The target is a GreA/GreB family elongation factor from Alphaproteobacteria, possibly a single domain of it: MSRAFVKEDSDAPPPPPLPRTVSDAPNRVTPRGLRLIEEEVARLEQQLAAADEEGRPLIERDLDYWRLRRNTAHVERPPEDASSVAFGTQVDLIRDGKPMTIRIVGEDEADPKTGDIAWTSPLVTAIEELKPGDTTEFEAGGRIQELEIVSVSAVDR

The starting design is a 66-residue minibinder: GVEEFLEFLEENPLELARLARSEEGRELIELYINYYARKGARSEEEAEENRRIIRELWEEFEELYA

Predicted structure:
Amino acid sequence: MSRAFVKEDSDAPPPPPLPRTVSDAPNRVTPRGLRLIEEEVARLEQQLAAADEEGRPLIERDLDYWRLRRNTAHVERPPEDASSVAFGTQVDLIRDGKPMTIRIVGEDEADPKTGDIAWTSPLVTAIEELKPGDTTEFEAGGRIQELEIVSVSAVDR
Amino acid sequence: GVEEFLEFLEENPLELARLARSEEGRELIELYINYYARKGARSEEEAEENRRIIRELWEEFEELYA
């Protein structure tokens, strides 16, 4: 092949850093979510104590964010009787014929790897309060998708 | 590469969802897509394949989170 990179990682400039913005939604968290936030604060405080002058501003920015999230957190335990889609529930659903499982959590707890989806997401908004057997239409990306709730259970993690 | 973009997406879902909601944010997302597509690619063909896969991952994320 005649085309070769002169140098890996040099083909495009690094993009600007992600902005660290604070949500204007209520800071609803699961008990696990509060622990994760507290762990992040502790981790950053330890990093700050060890940081030189050059490293401090970025750590302080992140620490400011997580301290605010800790200070504004409202812990909501998952419901014991999960009869409908709500914060702190795990939902098995069918999306356009394809099964999926999600857990409805706080914004800082979102994790696409595990199916943890923020309560503020369009998907959760579309299915909130539905019960097993209920269906609804979900519009995303210019398409209408069918959603069917299969089961709901409480998440206690 | 693709794995690096997936990690980026998984580590920053809130911030990326917010960016997706504005035209300025979508422009920045394009920069991230292009950056990760080329990062670590050994050829233009690999970079283009990475970009295609990354765009599919991004579109799925955007539908669910944005």
């Amino acid at each position: 092949m005649s085309r070769a990179f002169v140098k890996e990682d040099s083909d495009a400039p690094p993009p600007p850093p992600l902005p660290r913005t604070v949500s204007d939604a209520p800071n609803r968290v699961t008990p696990r979510g509060l622990r994760l936030i507290e762990e992040e604060v502790a981790r950053l405080e330890q990093q700050l104590a060890a940081a030189d002058e050059e490293g401090r501003p970025l750590i302080e920015r992140d620490l400011d964010y997580w301290r605010l999230r800790r200070n504004t957190a409202h812990v909501e335990r998952p419901p014991e009787d999960a009869s409908s889609v709500a914060f702190g529930t795990q939902v098995d659903l069918i999306r356009d014929g394809k099964p999926m499982t999600i857990r409805i959590v706080g914004e800082d707890e979102a994790d696409p790897k595990t199916g943890d989806i923020a309560w503020t997401s369009p998907l959760v908004t579309a299915i909130e309060e539905l019960k097993p057997g209920d269906t609804t239409e979900f519009e995303a990306g210019g398409r209408i998708q069918e959603l069917e709730i299969v089961s709901v259970s409480a998440v206690d993690r | 590469g693709v794995e690096e973009f997936l990690e980026f997406l998984e580590e920053n879902p809130l911030e990326l969802a917010r960016l997706a909601r504005s035209e300025e944010g979508r422009e920045l997302i394009e920069l991230y897509i292009n950056y990760y597509a080329r990062k670590g690619a050994r050829s233009e063909e690999e970079a283009e394949e990475n970009r295609r896969i990354i765009r599919e991952l991004w579109e799925e994320f955007e539908e669910l989170y944005a």

The site has two parts. The target's proline-rich loop, from P13 to T21, lies against the binder's first three helices. A neighboring target surface, including R95, E107, P112, I117 and A140, meets mainly helices 2 and 4. All structures and outcomes here are computed, not measured, with each effect obtained by comparing predicted interfaces. Every mutant is built from and compared with the best design so far, called the template, and replacement positions refer to the binder.

What happens with R to E at position 42, a loop residue with no lasting target contact? Predicted binding is about the same. The glutamate only grazes target F5, so charge probably matters little here.

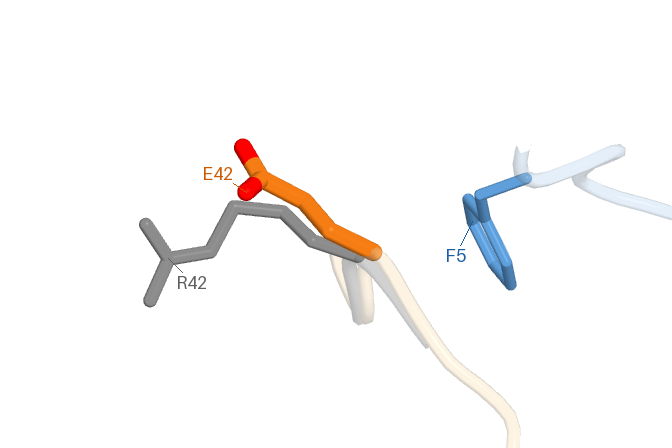
R to E at position 42 near target F5, with the old side chain gray, the new one orange and target residues blue. Here and below, any dashes link polar atoms that lie close in one sampled model; some don't hold up in repeat predictions, and the text doesn't count them.

How does a mutant fare with L to P at position 16, R to V at 38 and E to Q at 60? L16 in helix 2 rests on target L18, R38 in helix 3 has no regular partner, and E60 in helix 4 forms a salt bridge with target R95. Predicted binding is weaker, and the model cannot place the binder reliably. Proline may disrupt the helix and glutamine lacks the bridging charge, but their effects cannot be separated.

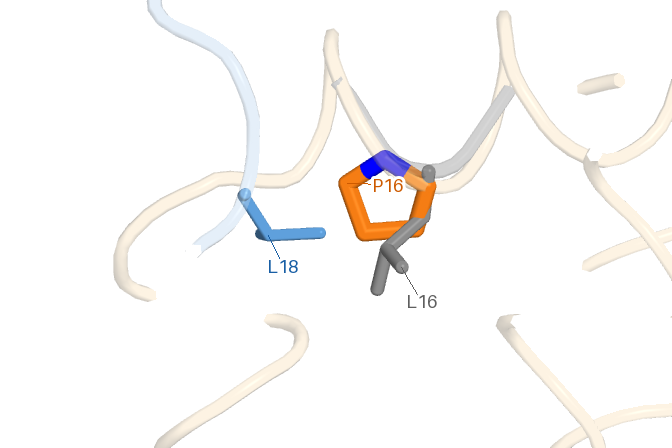
L to P at position 16, with target L18.

What about R to K at position 38 alone, where the arginine makes no persistent contact? Predicted binding hardly changes. Lysine keeps the positive charge and likewise finds no partner.

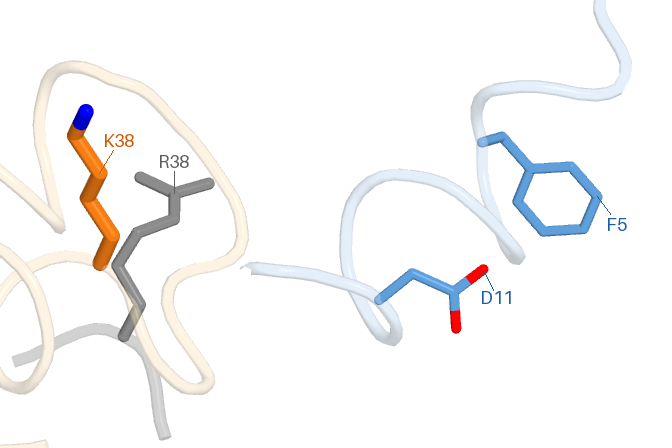
R to K at position 38, with target F5 and D11.

Does R to Y at position 42 alter anything, putting a ring in place of the unengaged arginine? The mutant is predicted to bind about as tightly. The tyrosine skims target F5, V6 and K7, apparently too lightly to matter. Elsewhere, binder L31 settles on target P15, while binder Y32 loses its hydrogen bond to the backbone of target L18.

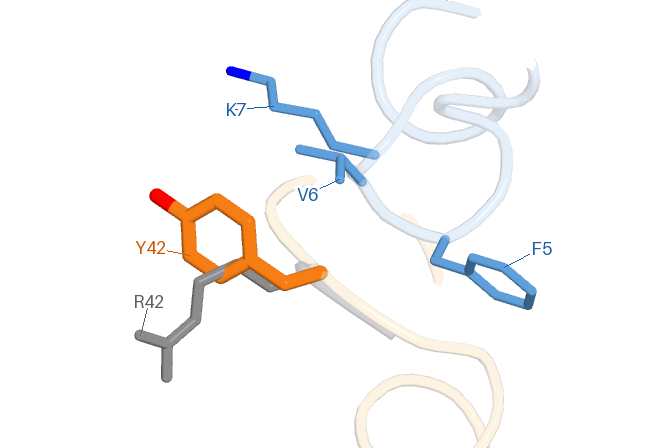
R to Y at position 42, with target F5, V6 and K7.

And R to T at position 42, exchanging the same free arginine for a small polar residue? Predicted binding holds level. Threonine merely brushes target F5, suggesting that this loop position accepts very different side chains.

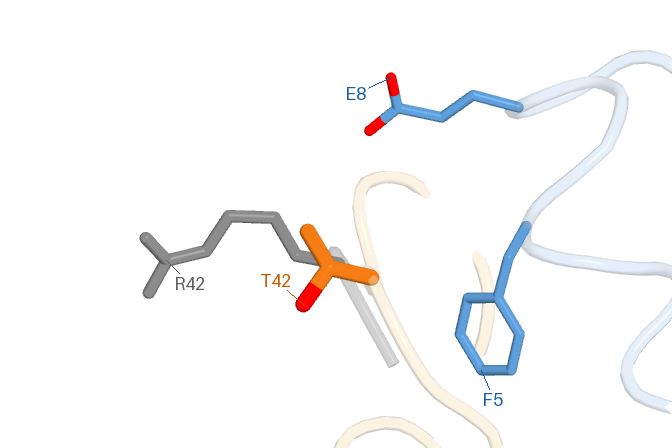
R to T at position 42, with target F5 and E8.

What follows from E to D at position 10, E to D at 60 and Y to K at 65? E10 in helix 1 leans on target K113, E60 pairs with target R95, and Y65 in helix 4 covers target P112 and I117. Together they are predicted to impair binding, and no dependable binding arrangement emerges. Lysine may be a poor substitute for a ring on that nonpolar patch, though the shorter acids could also contribute.

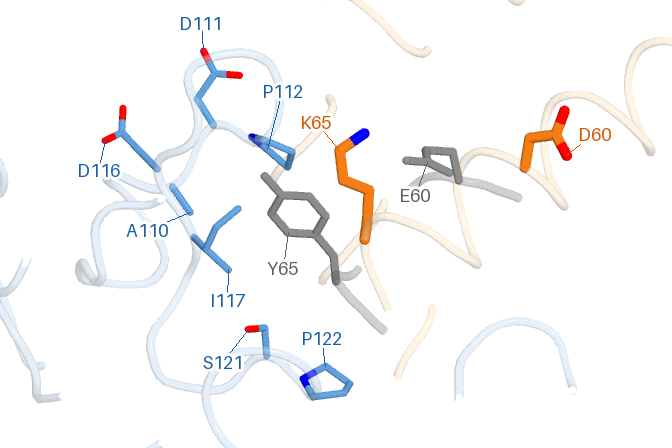
Y to K at position 65 and E to D at 60, with target residues including P112, I117 and P122.

Does E to D at position 44 matter, where the helix 4 glutamate has no settled target contact? Predicted binding stays much as it was. The shorter acid is equally unengaged.

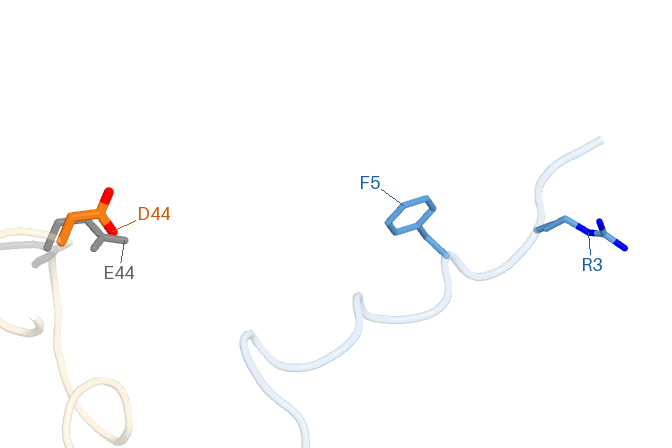
E to D at position 44, with target R3 and F5.

What of the same shortening further along helix 4, E to D at position 63? E63 forms a salt bridge with target R95, lies against target A140 and hydrogen-bonds to target Q145. The mutant is predicted to bind more tightly and becomes the template. D63 stays on A140 but trades the other interactions for a hydrogen bond to the backbone of target G141. A short side chain holding a backbone group may fix the helix more firmly than a long one reaching for flexible partners.

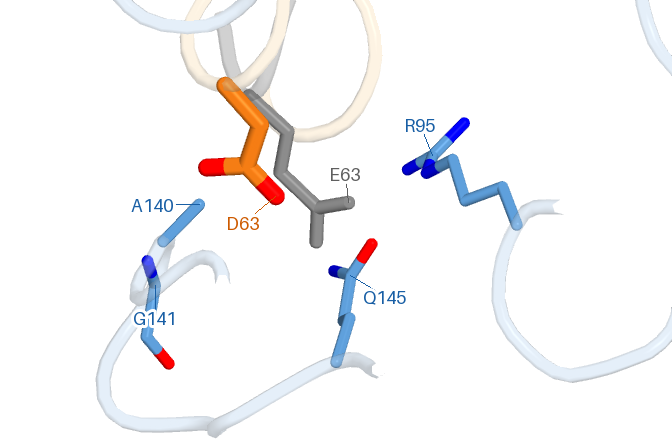
E to D at position 63, with target R95, A140, G141 and Q145.

How do R to L at position 42, L to I at 64 and Y to W at 65 work together? R42 is free, L64 nestles against target R95 and L123, and Y65 lies on target P112 and I117. Predicted binding is much weaker, with the binder's placement uncertain. Given the tolerance of position 42, the branched isoleucine or bulkier tryptophan is the likelier cause, perhaps through poor fit.

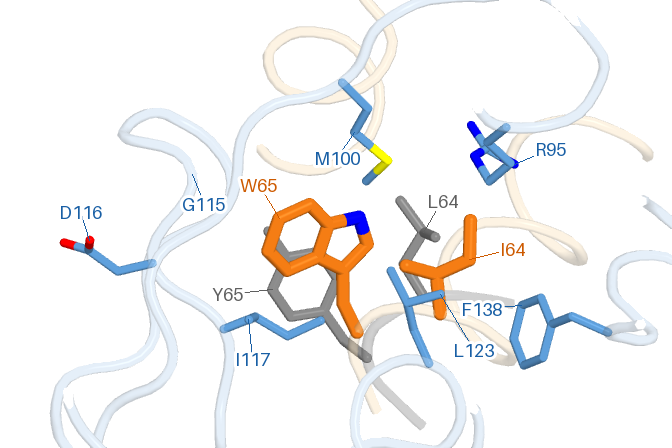
Y to W at position 65 and L to I at 64, with target residues including R95, I117, L123 and F138.

What if E to N at position 44 removes the charge from that unpartnered glutamate? There is little change in predicted binding. Asparagine makes no stable contact either, so the charge seems dispensable.

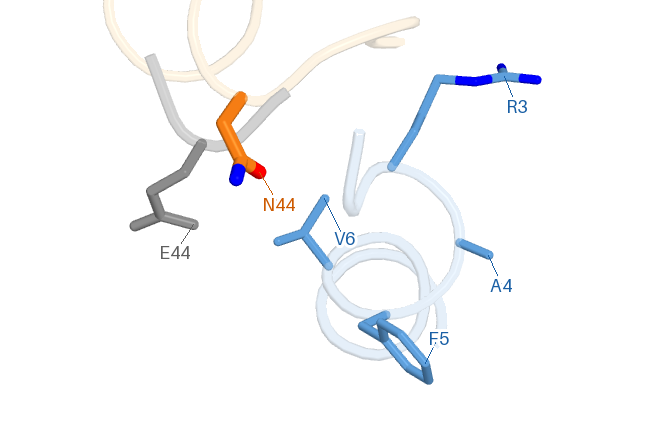
E to N at position 44, with target R3, A4, F5 and V6.

What does E to A at position 10 do, where the glutamate rests on target K113? Predicted binding is essentially unchanged. Alanine still touches K113, and binder E7 now forms a salt bridge with it, possibly compensating for the missing acid. Binder E15 gives up its bridge to target R20 for contact with target P19 and a hydrogen bond to the backbone of target T21.

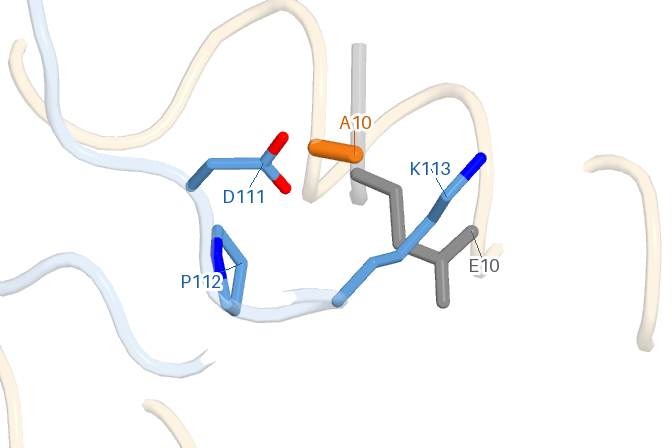
E to A at position 10, with target D111, P112 and K113.

What comes of R to K at position 18, L to F at 19 and L to N at 64? In helix 2, R18 hydrogen-bonds to the backbone of target T21, touches target S23 and sits near the like-charged target R69, while L19 rests on target P19. L64 meets target R95 and L123. This mutant is predicted to bind more weakly.

K18 keeps the backbone bond, F19 spreads across target L18 and P19, and N64 swaps nonpolar packing for a hydrogen bond to R95. Binder E60 loses its bridge to R95, and binder F61 leaves target P112. A loosened helix 4 is a plausible explanation, although no replacement is tested alone.

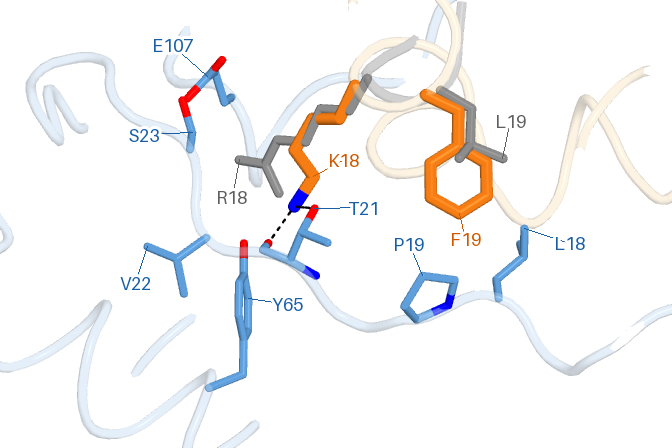
R to K at position 18 and L to F at 19, with target residues including L18, P19, T21 and S23.

How about A to V at position 66, the last residue, which just brushes target P122? The replacement is predicted to impair binding. Valine touches P122 just as lightly, so the contacts do not explain the loss.

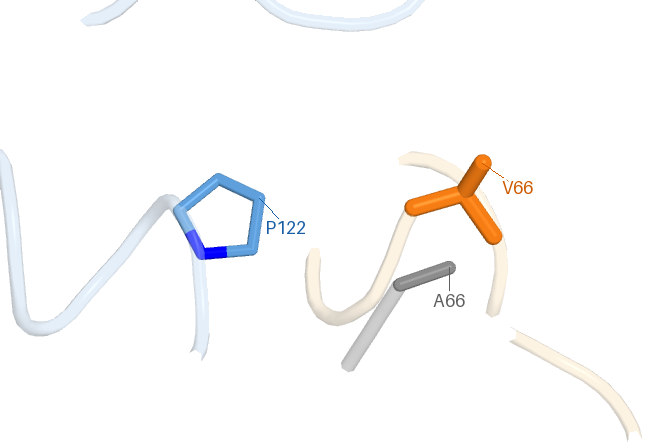
A to V at position 66, with target P122.

What results from R to I at position 38, E to N at 45 and D to E at 63? Neither R38 nor E45 in helix 4 engages the target consistently, while D63 holds target A140 and the G141 backbone. Predicted binding is far weaker, and the modelled placement is unreliable. Restoring glutamate undoes an earlier gain and probably contributes, but the other replacements may share responsibility.

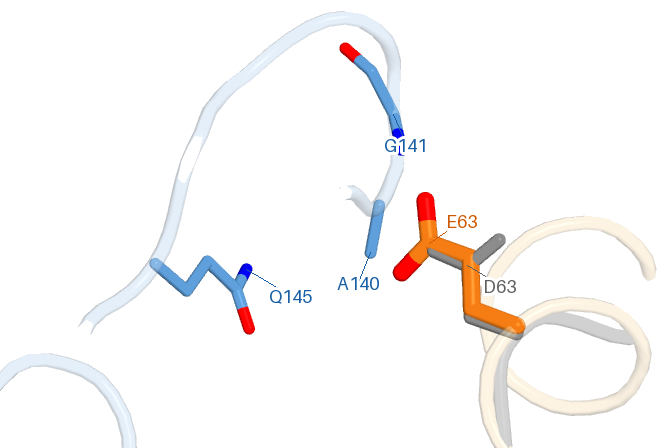
D to E at position 63, with target A140, G141 and Q145.

What happens with L to R at position 31, where the helix 3 leucine only skims target P15 and P16? Predicted binding is stronger, and this mutant becomes the template. R31 lies against P15, probably using the nonpolar stretch of its long side chain.

Distant changes may help too. Binder R21 forms a salt bridge with target E107, while binder L64 reaches target F138 and makes a backbone-to-backbone hydrogen bond with target L123. Binder P13 and F61 lose touch with target A110 and P112, respectively.

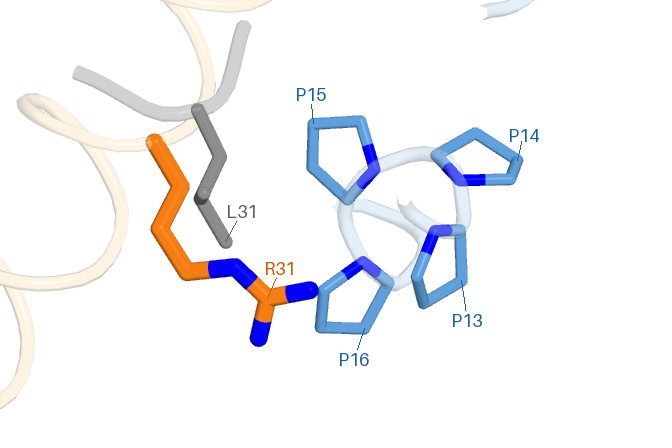
L to R at position 31, with target P13, P14, P15 and P16.

What is the effect of L to T at position 14, R to L at 18 and I to L at 53? L14 in helix 2 rests on target E107, and I53 in helix 4 has no regular target contact. R18 now touches target S23, hydrogen-bonds to target Y65 and the T21 backbone, and pairs with E107, but remains near target R69. The mutant is predicted to bind much more tightly and becomes the template.

T14 hydrogen-bonds to the E107 backbone, binder L18 fits against T21 and S23, and L53 stays unengaged. Binder P13, L28 and Y35 gain contacts with target A110, P19 and P13, respectively. The new backbone bond and relief of repulsion from R69 may explain the gain, but no single replacement can be credited.

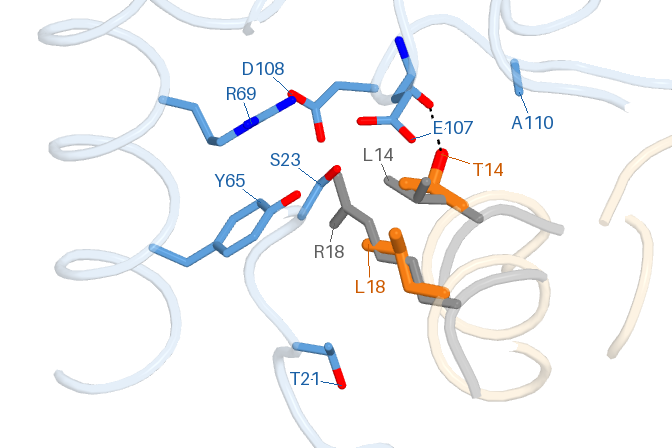
R to L at position 18 and L to T at 14, with target residues including T21, S23, R69 and E107.

This last template is the best design overall, with a confidently modelled interface and far stronger predicted binding than the start. It carries T14, L18, R31, L53 and D63: GVEEFLEFLEENPTELALLARSEEGRELIERYINYYARKGARSEEEAEENRRLIRELWEEFEDLYA

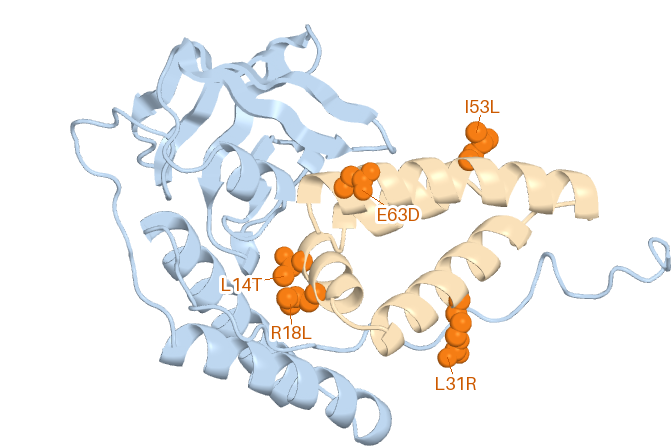
The final complex, with the target pale blue, the binder pale orange and side chains that differ from the start as orange spheres.

What does this target want from a binder? Along its proline-rich loop, the predictions favor aromatic and nonpolar packing from binder F8, L19, L28, Y32 and Y35, with Y32 also bonding to the backbone. Most of these are never varied, so their roles rest on the modelled structure. Arginine is preferred to leucine at position 31, although its own contact does not persist in the final model. Binder E15, R21 and R38 supply complementary charges for target R20, E107 and D9.

On the neighboring surface, the predictions favor short polar side chains that reach the target backbone: aspartate at 63 and, as part of a combination, threonine at 14 with uncharged leucine at 18. They also favor keeping binder L64 against target R95 and F138, and binder Y65 on target P112 and I117, since every combination altering either is predicted to bind more weakly. Valine at 66 is best avoided, and probably proline at 16 and a positive charge near target R69. Positions 10, 42 and 44 tolerate the single replacements tried, with no clear predicted gain.